# Mutations in a nanobody directed at archaeal ribosomal protein uL5

The target, archaeal large ribosomal subunit protein uL5: MYIDEDEKEQVFFTEEQKEEVFKKWNSNPMLKPKISKVTVNMAVGASGERLSNAMAILESITGQLPVQCNAKKTIREFGIRKNEPIAAKVTLRGEKASKFLQKAFDVMDHKLKYSSFDKLGNVSFGIKEHIELPETEYDPNLGIFGMDISITVERPGARIKRRHIYQSKIHKNHALDRLESIIYFNTKYNIKIVEKYVVQYY

The starting binder, a 117-residue nanobody: QVQLQESGGGLVEAGGSLRLSCLGSGLPSPLVAEGWFRQAPGKEREFVASINLAGDRINYADSVKGRFTISRDNAKNTVYLQMSSLKPEDTAVYYCAGLDMDLNRVWGQGTQVTVSS

Folding the sequences together gives this model.
Amino acid sequence: MYIDEDEKEQVFFTEEQKEEVFKKWNSNPMLKPKISKVTVNMAVGASGERLSNAMAILESITGQLPVQCNAKKTIREFGIRKNEPIAAKVTLRGEKASKFLQKAFDVMDHKLKYSSFDKLGNVSFGIKEHIELPETEYDPNLGIFGMDISITVERPGARIKRRHIYQSKIHKNHALDRLESIIYFNTKYNIKIVEKYVVQYY
Amino acid sequence: QVQLQESGGGLVEAGGSLRLSCLGSGLPSPLVAEGWFRQAPGKEREFVASINLAGDRINYADSVKGRFTISRDNAKNTVYLQMSSLKPEDTAVYYCAGLDMDLNRVWGQGTQVTVSS
Repeated sequence: MYIDEDEKEQVFFTEEQKEEVFKKWNSNPMLKPKISKVTVNMAVGASGERLSNAMAILESITGQLPVQCNAKKTIREFGIRKNEPIAAKVTLRGEKASKFLQKAFDVMDHKLKYSSFDKLGNVSFGIKEHIELPETEYDPNLGIFGMDISITVERPGARIKRRHIYQSKIHKNHALDRLESIIYFNTKYNIKIVEKYVVQYY
Repeated sequence: QVQLQESGGGLVEAGGSLRLSCLGSGLPSPLVAEGWFRQAPGKEREFVASINLAGDRINYADSVKGRFTISRDNAKNTVYLQMSSLKPEDTAVYYCAGLDMDLNRVWGQGTQVTVSS
């Protein structure tokens, strides 16, 4: 509160738009969105012990064994070598995804930027330090890591989006868009859209 | 998307010092490494220094080794370039750069450093 003065919650939909969306969902349950998966990525920047620590932390905060991500190419200026492990990733589904998201949204104070939502209704945001998560203790032997959180949001029948031969895109009546996703997260997860995050303290 | 903002550039006499800062304000994509590049008029952009996210892997171009020091403050999401013993040859636009997890480069807008003789 006292650290920033320029945060404003914005209303990105009217009550009429909300009612239209609810009417749409009530008339056809196959149009109501659901969370398909949550992907959590931790950048490490180098191999070795720091990668091992990131994987241990990621498993601890998500309850699922992560996989390591290797560099696809060499970039000598930054000391990156092809096939060097540089990040850890985990893909969460079902209850594990829901439990993790509740923690992550608490860190965000249930506030996201409009830009966190893409055209298809997927959501992405970051957490600077894993110790911001509730029930997470700092361990000086493991260190501190940031993470990128991506939420894939789909309607039932999302298989059409991936492989349907007649449509390289989801049919318009079935397409999830940014507005519906905003309304979904607002109503189900109490997410509010803000134009600016609070002026950063670094 | 990650945004990098440089500051600290300006005019300084030969032999002087400047400290450049690169503030990362990008969410949600953490960078695995960051660094500094510079471009003098009529020349190609060249590497100056880099530092990984952990702060334990640092590289310098030979032309600045011993005079420039790169460091980072992860709590402030800031990377610094301390420049000392500046020479007119160091005159350039200095760019902060980073690598995201897919190894795509992210660039700042640049800050002018001018070293007068």

The site combines β-strands, their neighboring loops and a helical patch bearing target Glu77 and Phe78. Binder Ala33, Phe37, Ser50 and Leu99 gather around that phenylalanine. CDR1 also reaches target Phe125 and Lys128, CDR2 lies against target Ala43 and Val44, and CDR3 meets the target loop around Ile75.

Numbering is sequential along each chain and follows no antibody scheme. All structures and binding effects here are computed, not measured.

1. Following Pro28→Tyr, the target is predicted to be bound about as well as by the starting design, which remains the running best. In CDR1, the proline rests on target Phe125, whereas the tyrosine rests on target Ser124, and the backbone of binder Ser29 gains a hydrogen bond to target Asp148. This looks like an even exchange.

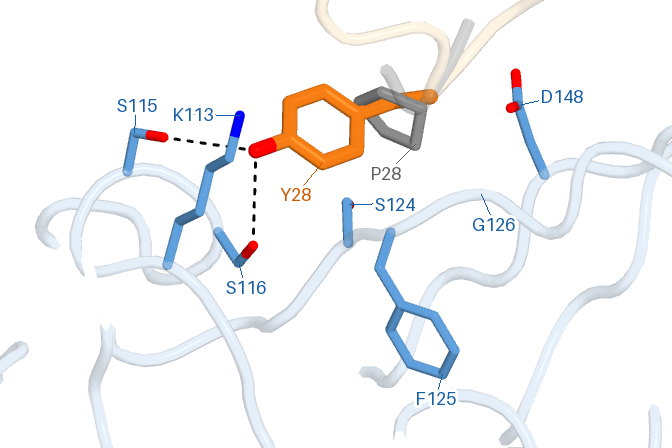
Pro28→Tyr near target Ser124, Phe125 and Asp148, with the old side chain gray, the new one orange and target residues blue. Each close-up shows one of several predicted models, with close polar atoms joined by dashes; the text follows the consensus of the predictions, so the two can differ.

2. The binder bearing Ser50→Trp/Ala54→Val is predicted to engage the target far less tightly than the running best does. In CDR2, Trp50 keeps the serine's hydrogen bond to the backbone of target Glu77 and spreads across target Glu77, Phe78 and Gly79, while Val54 presses on target Arg50, which alanine only grazed. The added contacts do not explain the loss. The extra bulk may be hard to accommodate, but either mutation could be responsible.

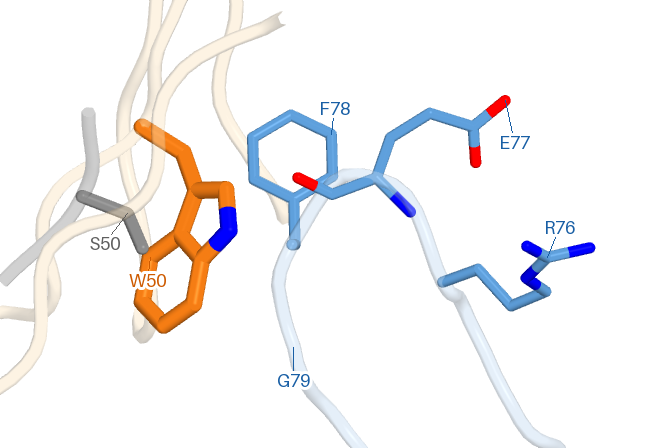
Ser50→Trp beside target Arg76, Glu77, Phe78 and Gly79.

3. Ser29→Leu likely leaves the modelled binder neither tighter nor looser than the running best. This CDR1 serine has no lasting contact with the target, and the leucine reaches target Asp148 only through a backbone hydrogen bond. Its hydrophobic side chain seems to find nothing to cover, and the mutant is set aside.

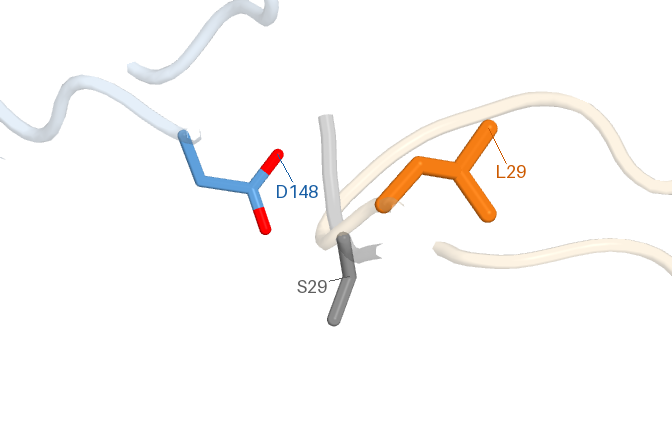
Ser29→Leu beside target Asp148.

4. Assuming the binder acquires Leu31→Gln/Leu99→Thr, the complex is expected to be less stable. In CDR1, Gln31 gives up a marginal touch on target Ala43. In CDR3, Thr99 keeps target Phe78 but loses Ile75, and binder Leu103 comes away from target Ala71 and Ile80, although binder Arg105 gains contact with target Phe78. Thinner hydrophobic packing is a plausible cause, but the mutations are not tested separately.

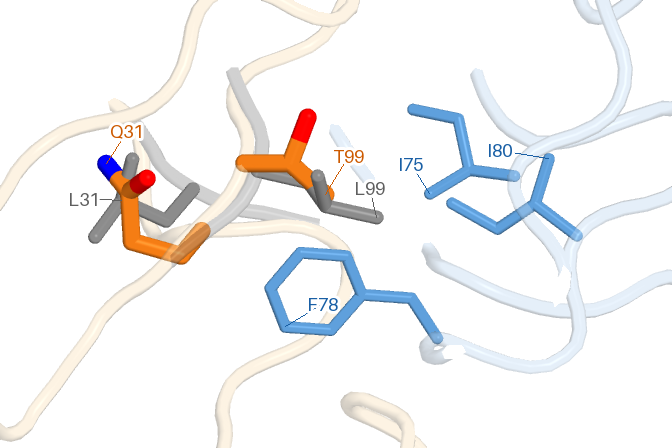
Leu99→Thr and Leu31→Gln, with target Ile75, Phe78 and Ile80.

5. Following Met101→Thr, predicted binding is about the same as for the running best, so methionine stays. Both side chains sit in CDR3 against target Asn41, Ala43 and Ala87, and threonine adds a hydrogen bond to the asparagine. That bond may offset the smaller nonpolar surface on this partly polar stretch of strand.

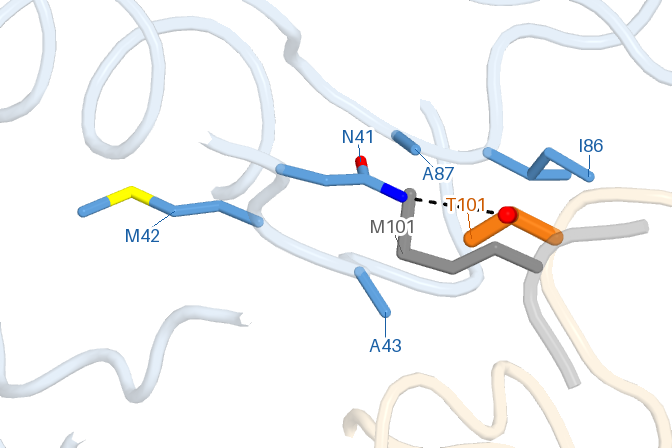
Met101→Thr among target Asn41, Ala43 and Ala87.

6. The binder bearing Gly35→Ile/Arg57→Ser is computed to engage the target less tightly than the running best does. Arg57 in CDR2 forms a salt bridge with target Glu84 and a hydrogen bond to the backbone of target Gly79, and the short serine makes neither. The nanobody also docks differently, with CDR1 position 35 brushing target Glu19 instead of Phe78. The lost charge pair, the new bulk at 35 or both could cause the move.

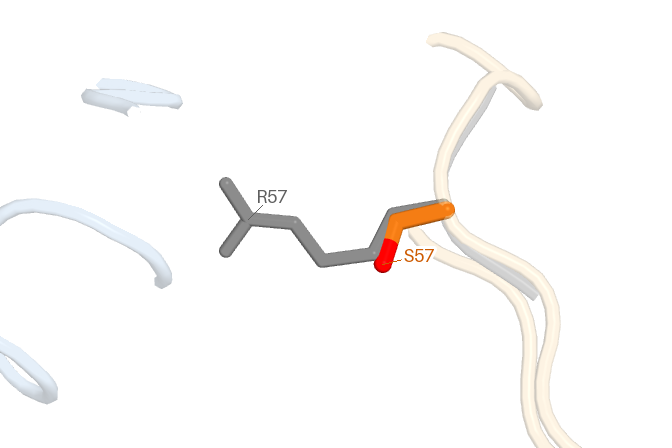
Arg57→Ser, with the old binder laid onto the new pose and no target residue close enough to draw.

7. Leu53→Lys is predicted to make a tighter binder, and this mutant becomes the running best. Lysine's aliphatic stem can do leucine's job, and contact with target Ala43 and Val44 persists. The backbones of binder Lys53 and Ala54 now hydrogen-bond to that of target Val44, while binder Asn52 meets target Gly45 and binder Arg57 meets target Ala46. Binder Met101 loses target Ala43. No salt bridge appears for the lysine, so the gain probably comes from CDR2 seating more closely along the target loop.

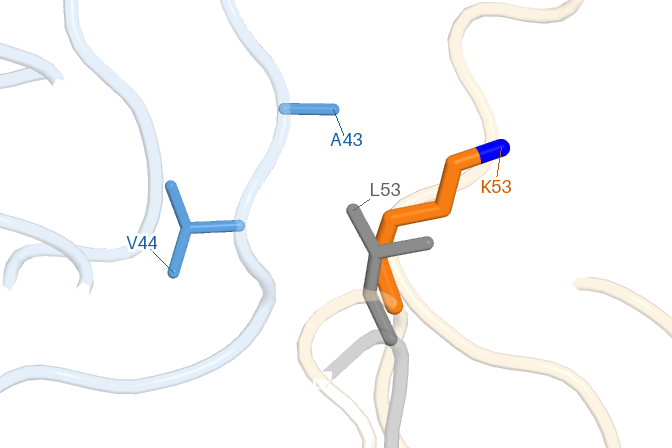
Leu53→Lys against target Ala43 and Val44.

8. With Pro30→Arg added, the complex is expected to be more stable, and the mutation is carried forward with Lys53. The CDR1 proline simply lies against target Asp148. Arginine keeps that contact, forms a salt bridge with the carboxylate and hydrogen-bonds to target Ser124. Nearby, binder Leu27 and Ser29 settle onto target Ser124 and Met147, respectively. A long, positively charged donor appears well suited to this acidic, polar strand surface.

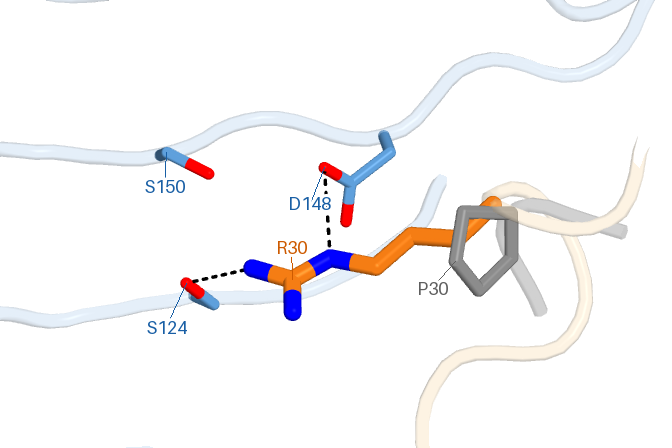
Pro30→Arg with target Ser124, Asp148 and Ser150.

9. Following Arg30→Gln/Asn52→Thr, the target is predicted to be bound far worse than by the running best. Neutral Gln30 loses the salt bridge to target Asp148 and the bond to target Ser124, offering only a backbone hydrogen bond to the aspartate. In CDR2, Thr52 still touches target Gly45, but binder Lys53 loses its backbone bond to target Val44. Both loops give up interactions, so both mutations may contribute.

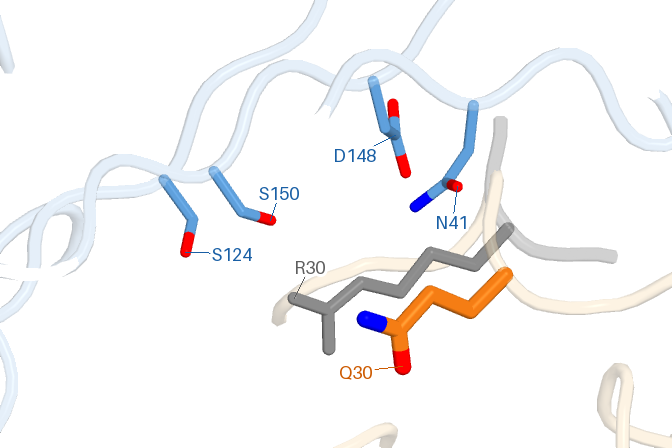
Arg30→Gln with target Asn41, Ser124, Asp148 and Ser150.

10. The binder bearing Arg30→Tyr/Leu99→Ser is modelled as engaging the target less tightly than the running best does. Like glutamine, Tyr30 replaces the arginine's interactions with just a backbone hydrogen bond to target Asp148. Like threonine, Ser99 keeps target Phe78 and loses Ile75. New contacts elsewhere with target Ala43, Gly45 and Phe78 apparently fail to compensate. The pattern suggests a preference for charge at 30 and hydrophobic reach at 99, without apportioning the loss.

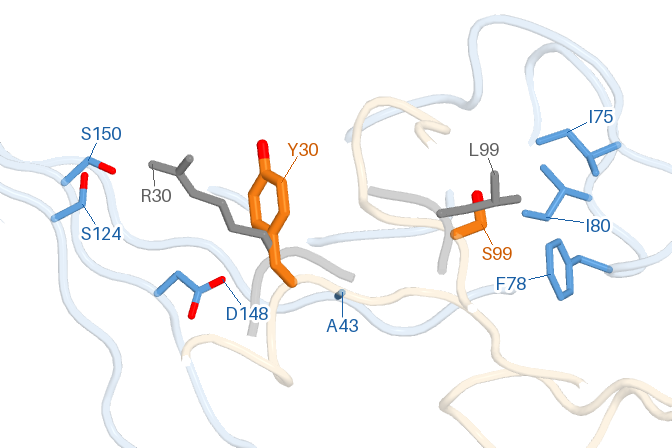
Arg30→Tyr and Leu99→Ser, with target Ile75, Phe78, Ser124 and Asp148.

11. Arg105→Met likely makes predicted binding neither tighter nor looser, and the running best stands. This CDR3 position exchanges a salt bridge with target Glu77 for nonpolar contact with target Phe78. Binder Phe37 also leaves that glutamate, while binder Val32 gains target Gly45. The salt bridge seems replaceable, at least when packing takes its place.

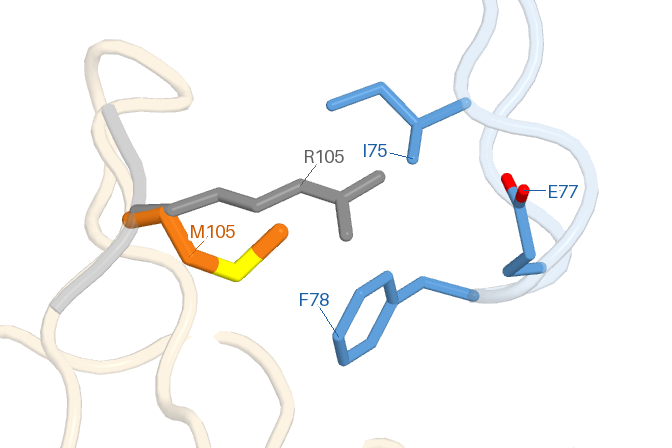
Arg105→Met near target Ile75, Glu77 and Phe78.

12. Assuming the binder acquires Glu34→Arg/Arg57→Phe, the computed complex is far less stable. CDR1 position 34 only skims target Phe78 with either residue. Phe57 lies against target Phe78 and Gly79, but cannot reproduce the salt bridge to target Glu84 or the hydrogen bond to the glycine. Binder Asn52 loses target Gly45 and binder Lys53 its backbone bond to target Val44, though new bonds reach the target backbone at Ala43 and Glu77. Losing Arg57 is a reasonable suspect, but the charge reversal at 34 may also matter.

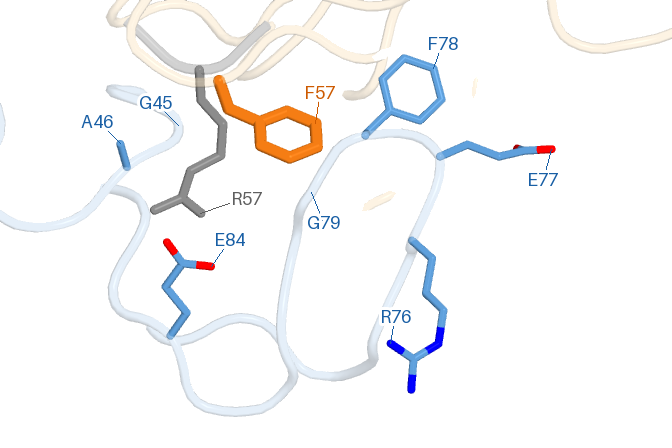
Arg57→Phe with target Ala46, Phe78, Gly79 and Glu84.

13. Following Val32→Ile, the target is expected to be bound worse than by the running best. The larger CDR1 side chain retains target Ala43 and Ile86 and adds Gly45 and Ile80. However, binder Asn52 loses target Gly45, and binder Lys53 loses both its contact with target Ala43 and its backbone bond to target Val44. One extra methylene on a β-branched residue seems enough to nudge CDR2 off its seat.

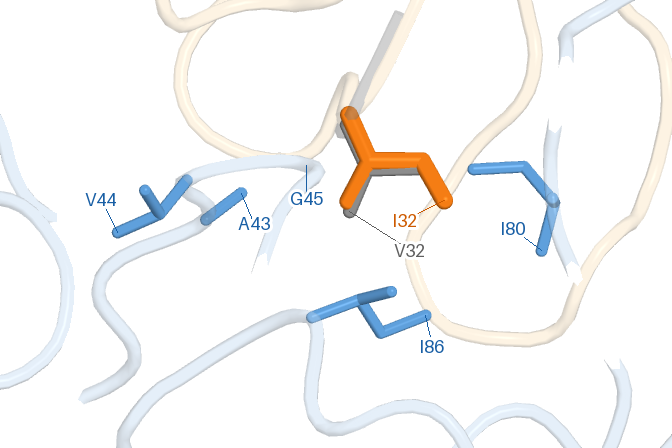
Val32→Ile among target Ala43, Val44, Gly45, Ile80 and Ile86.

14. The binder bearing Ser29→Leu/Arg105→Tyr is predicted to engage the target more tightly, and it becomes the running best. Where Ser29 touched target Met147 and Asp148, leucine covers target Gly126, Ile127 and Met147. Tyr105 trades the salt bridge with target Glu77 for contact with the ring of target Phe78. Binder Phe37 leaves the glutamate, and binder Asn52 gains a hydrogen bond to the backbone of target Val44. Greater nonpolar burial may explain the gain, but neither mutation can claim it: Leu29 made little difference in an earlier background, and Tyr105 is not tested alone.

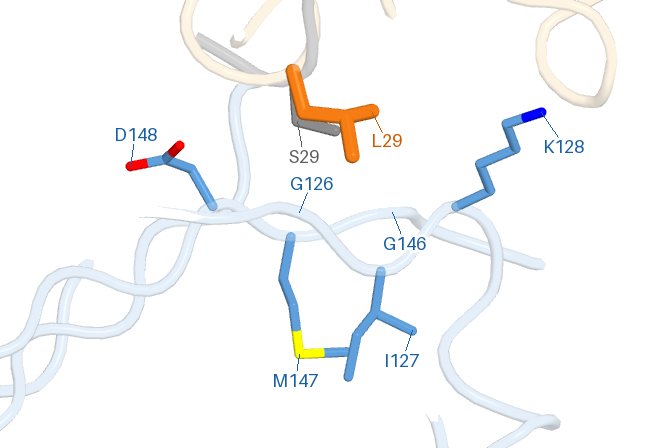
Ser29→Leu with target Gly126, Ile127, Met147 and Asp148.

15. Gly35→Pro is predicted to make a far looser binder than the running best. The CDR1 glycine hardly reaches target Phe78, and the mutant cannot be placed reliably on the target, so there are no new contacts to interpret. Proline restricts the backbone and removes an amide hydrogen, which could disturb the nanobody's own structure.

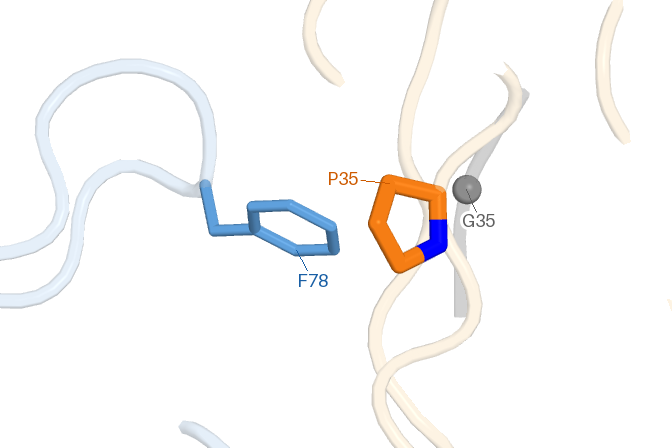
Gly35→Pro near target Phe78, with the mutant laid onto the earlier design's pose.

16. Should the binder acquire Val32→Gln, the modelled complex is about as stable as before, so valine stays. Glutamine keeps target Ala43 and Ile86 and hydrogen-bonds to the backbone of target Gly45. Contacts appear elsewhere with target Arg50, Lys72 and Lys73, while binder Met101 loses target Ala87. Set beside isoleucine, this suggests that shape matters more than size, since a flexible, unbranched stem may fit without displacing CDR2.

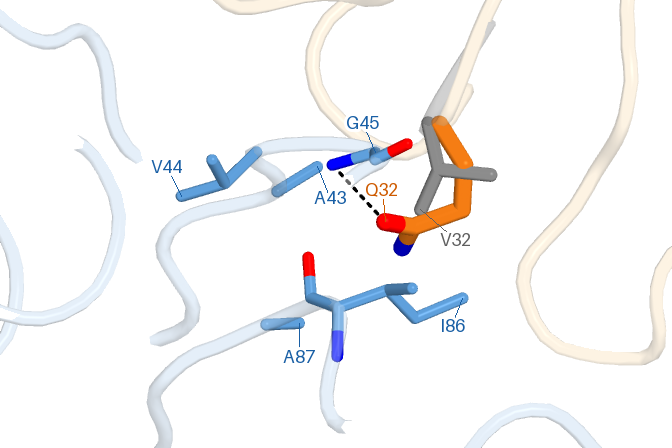
Val32→Gln among target Ala43, Gly45, Ile86 and Ala87.

17. Following Leu29→Asn, the target is predicted to be bound about as well as by the running best, which keeps leucine. Asparagine replaces packing against target Gly126 and Ile127 with hydrogen bonds to the target backbone at Ile127 and Met147, and lies against target Gly146, Met147 and Asp148. This patch apparently accepts either nonpolar cover or a polar partner for its main chain.

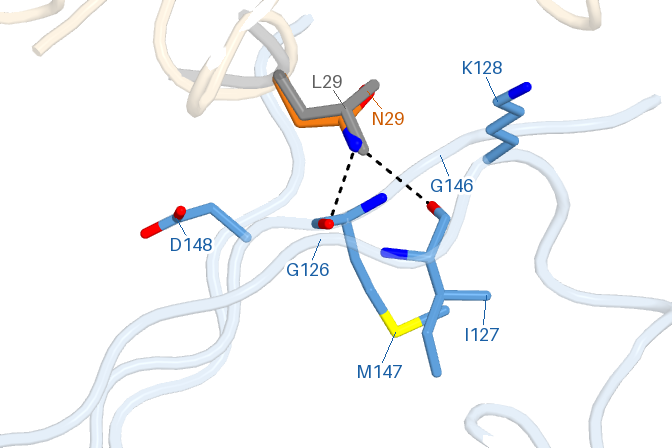
Leu29→Asn with target Ile127, Gly146, Met147 and Asp148.

18. The binder bearing Met101→Leu is computed to engage the target about as tightly as the running best does, and is not retained. Methionine now rests on target Cys69 and Ala87, whereas leucine only grazes target Asn41, Ile86 and Ala87. Together with the threonine mutant, this suggests that close packing at this CDR3 position contributes little.

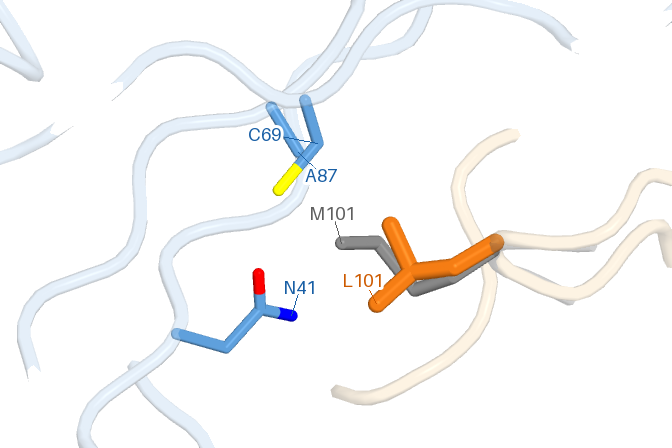
Met101→Leu near target Asn41, Cys69 and Ala87.

The overall best is mutant 14, which carries Ser29→Leu/Pro30→Arg/Leu53→Lys/Arg105→Tyr. It is predicted to bind far better than the starting design, and its interface is modelled with confidence.

Its sequence: QVQLQESGGGLVEAGGSLRLSCLGSGLPLRLVAEGWFRQAPGKEREFVASINKAGDRINYADSVKGRFTISRDNAKNTVYLQMSSLKPEDTAVYYCAGLDMDLNYVWGQGTQVTVSS

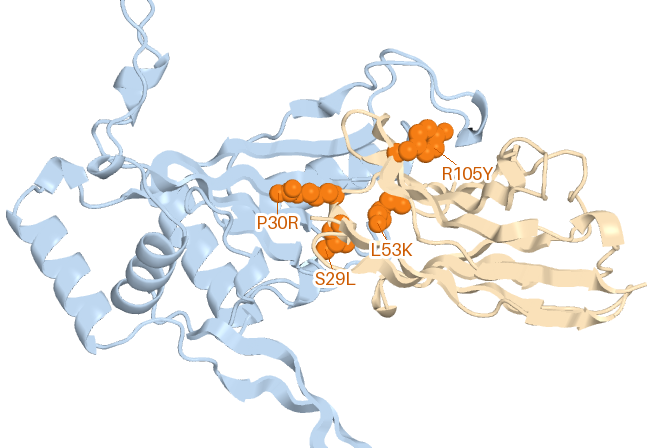
The whole final complex, with the target pale blue, the binder pale orange and side chains that differ from the start as orange spheres.

The predictions favor a binder that holds several parts of this target together. The clearest evidence is for Arg30, which pairs with target Asp148 and in the final complex hydrogen-bonds to target Ser124 and Ser150, and for Lys53, with which CDR2 lies backbone to backbone against target Val44. Around target Ile75 and Phe78, the favored design offers a hydrophobic and aromatic surface from Phe37, Leu99, Leu103 and Tyr105, while its Arg57 reaches target Glu84. Support for Leu99 and Arg57 comes from double mutants, as does the joint benefit of Leu29 and Tyr105.

Binder positions 28, 29 and 101 look tolerant of polar and nonpolar residues, and position 32 accepts valine or glutamine. The predictions disfavor isoleucine at 32 and proline at 35. With less certainty about the individual mutation, they also disfavor replacing Arg30 or Arg57, putting a small polar residue at 99, and enlarging positions 50 and 54 together. Extra contacts are not expected to help if they cost CDR2 its backbone pairing with the target.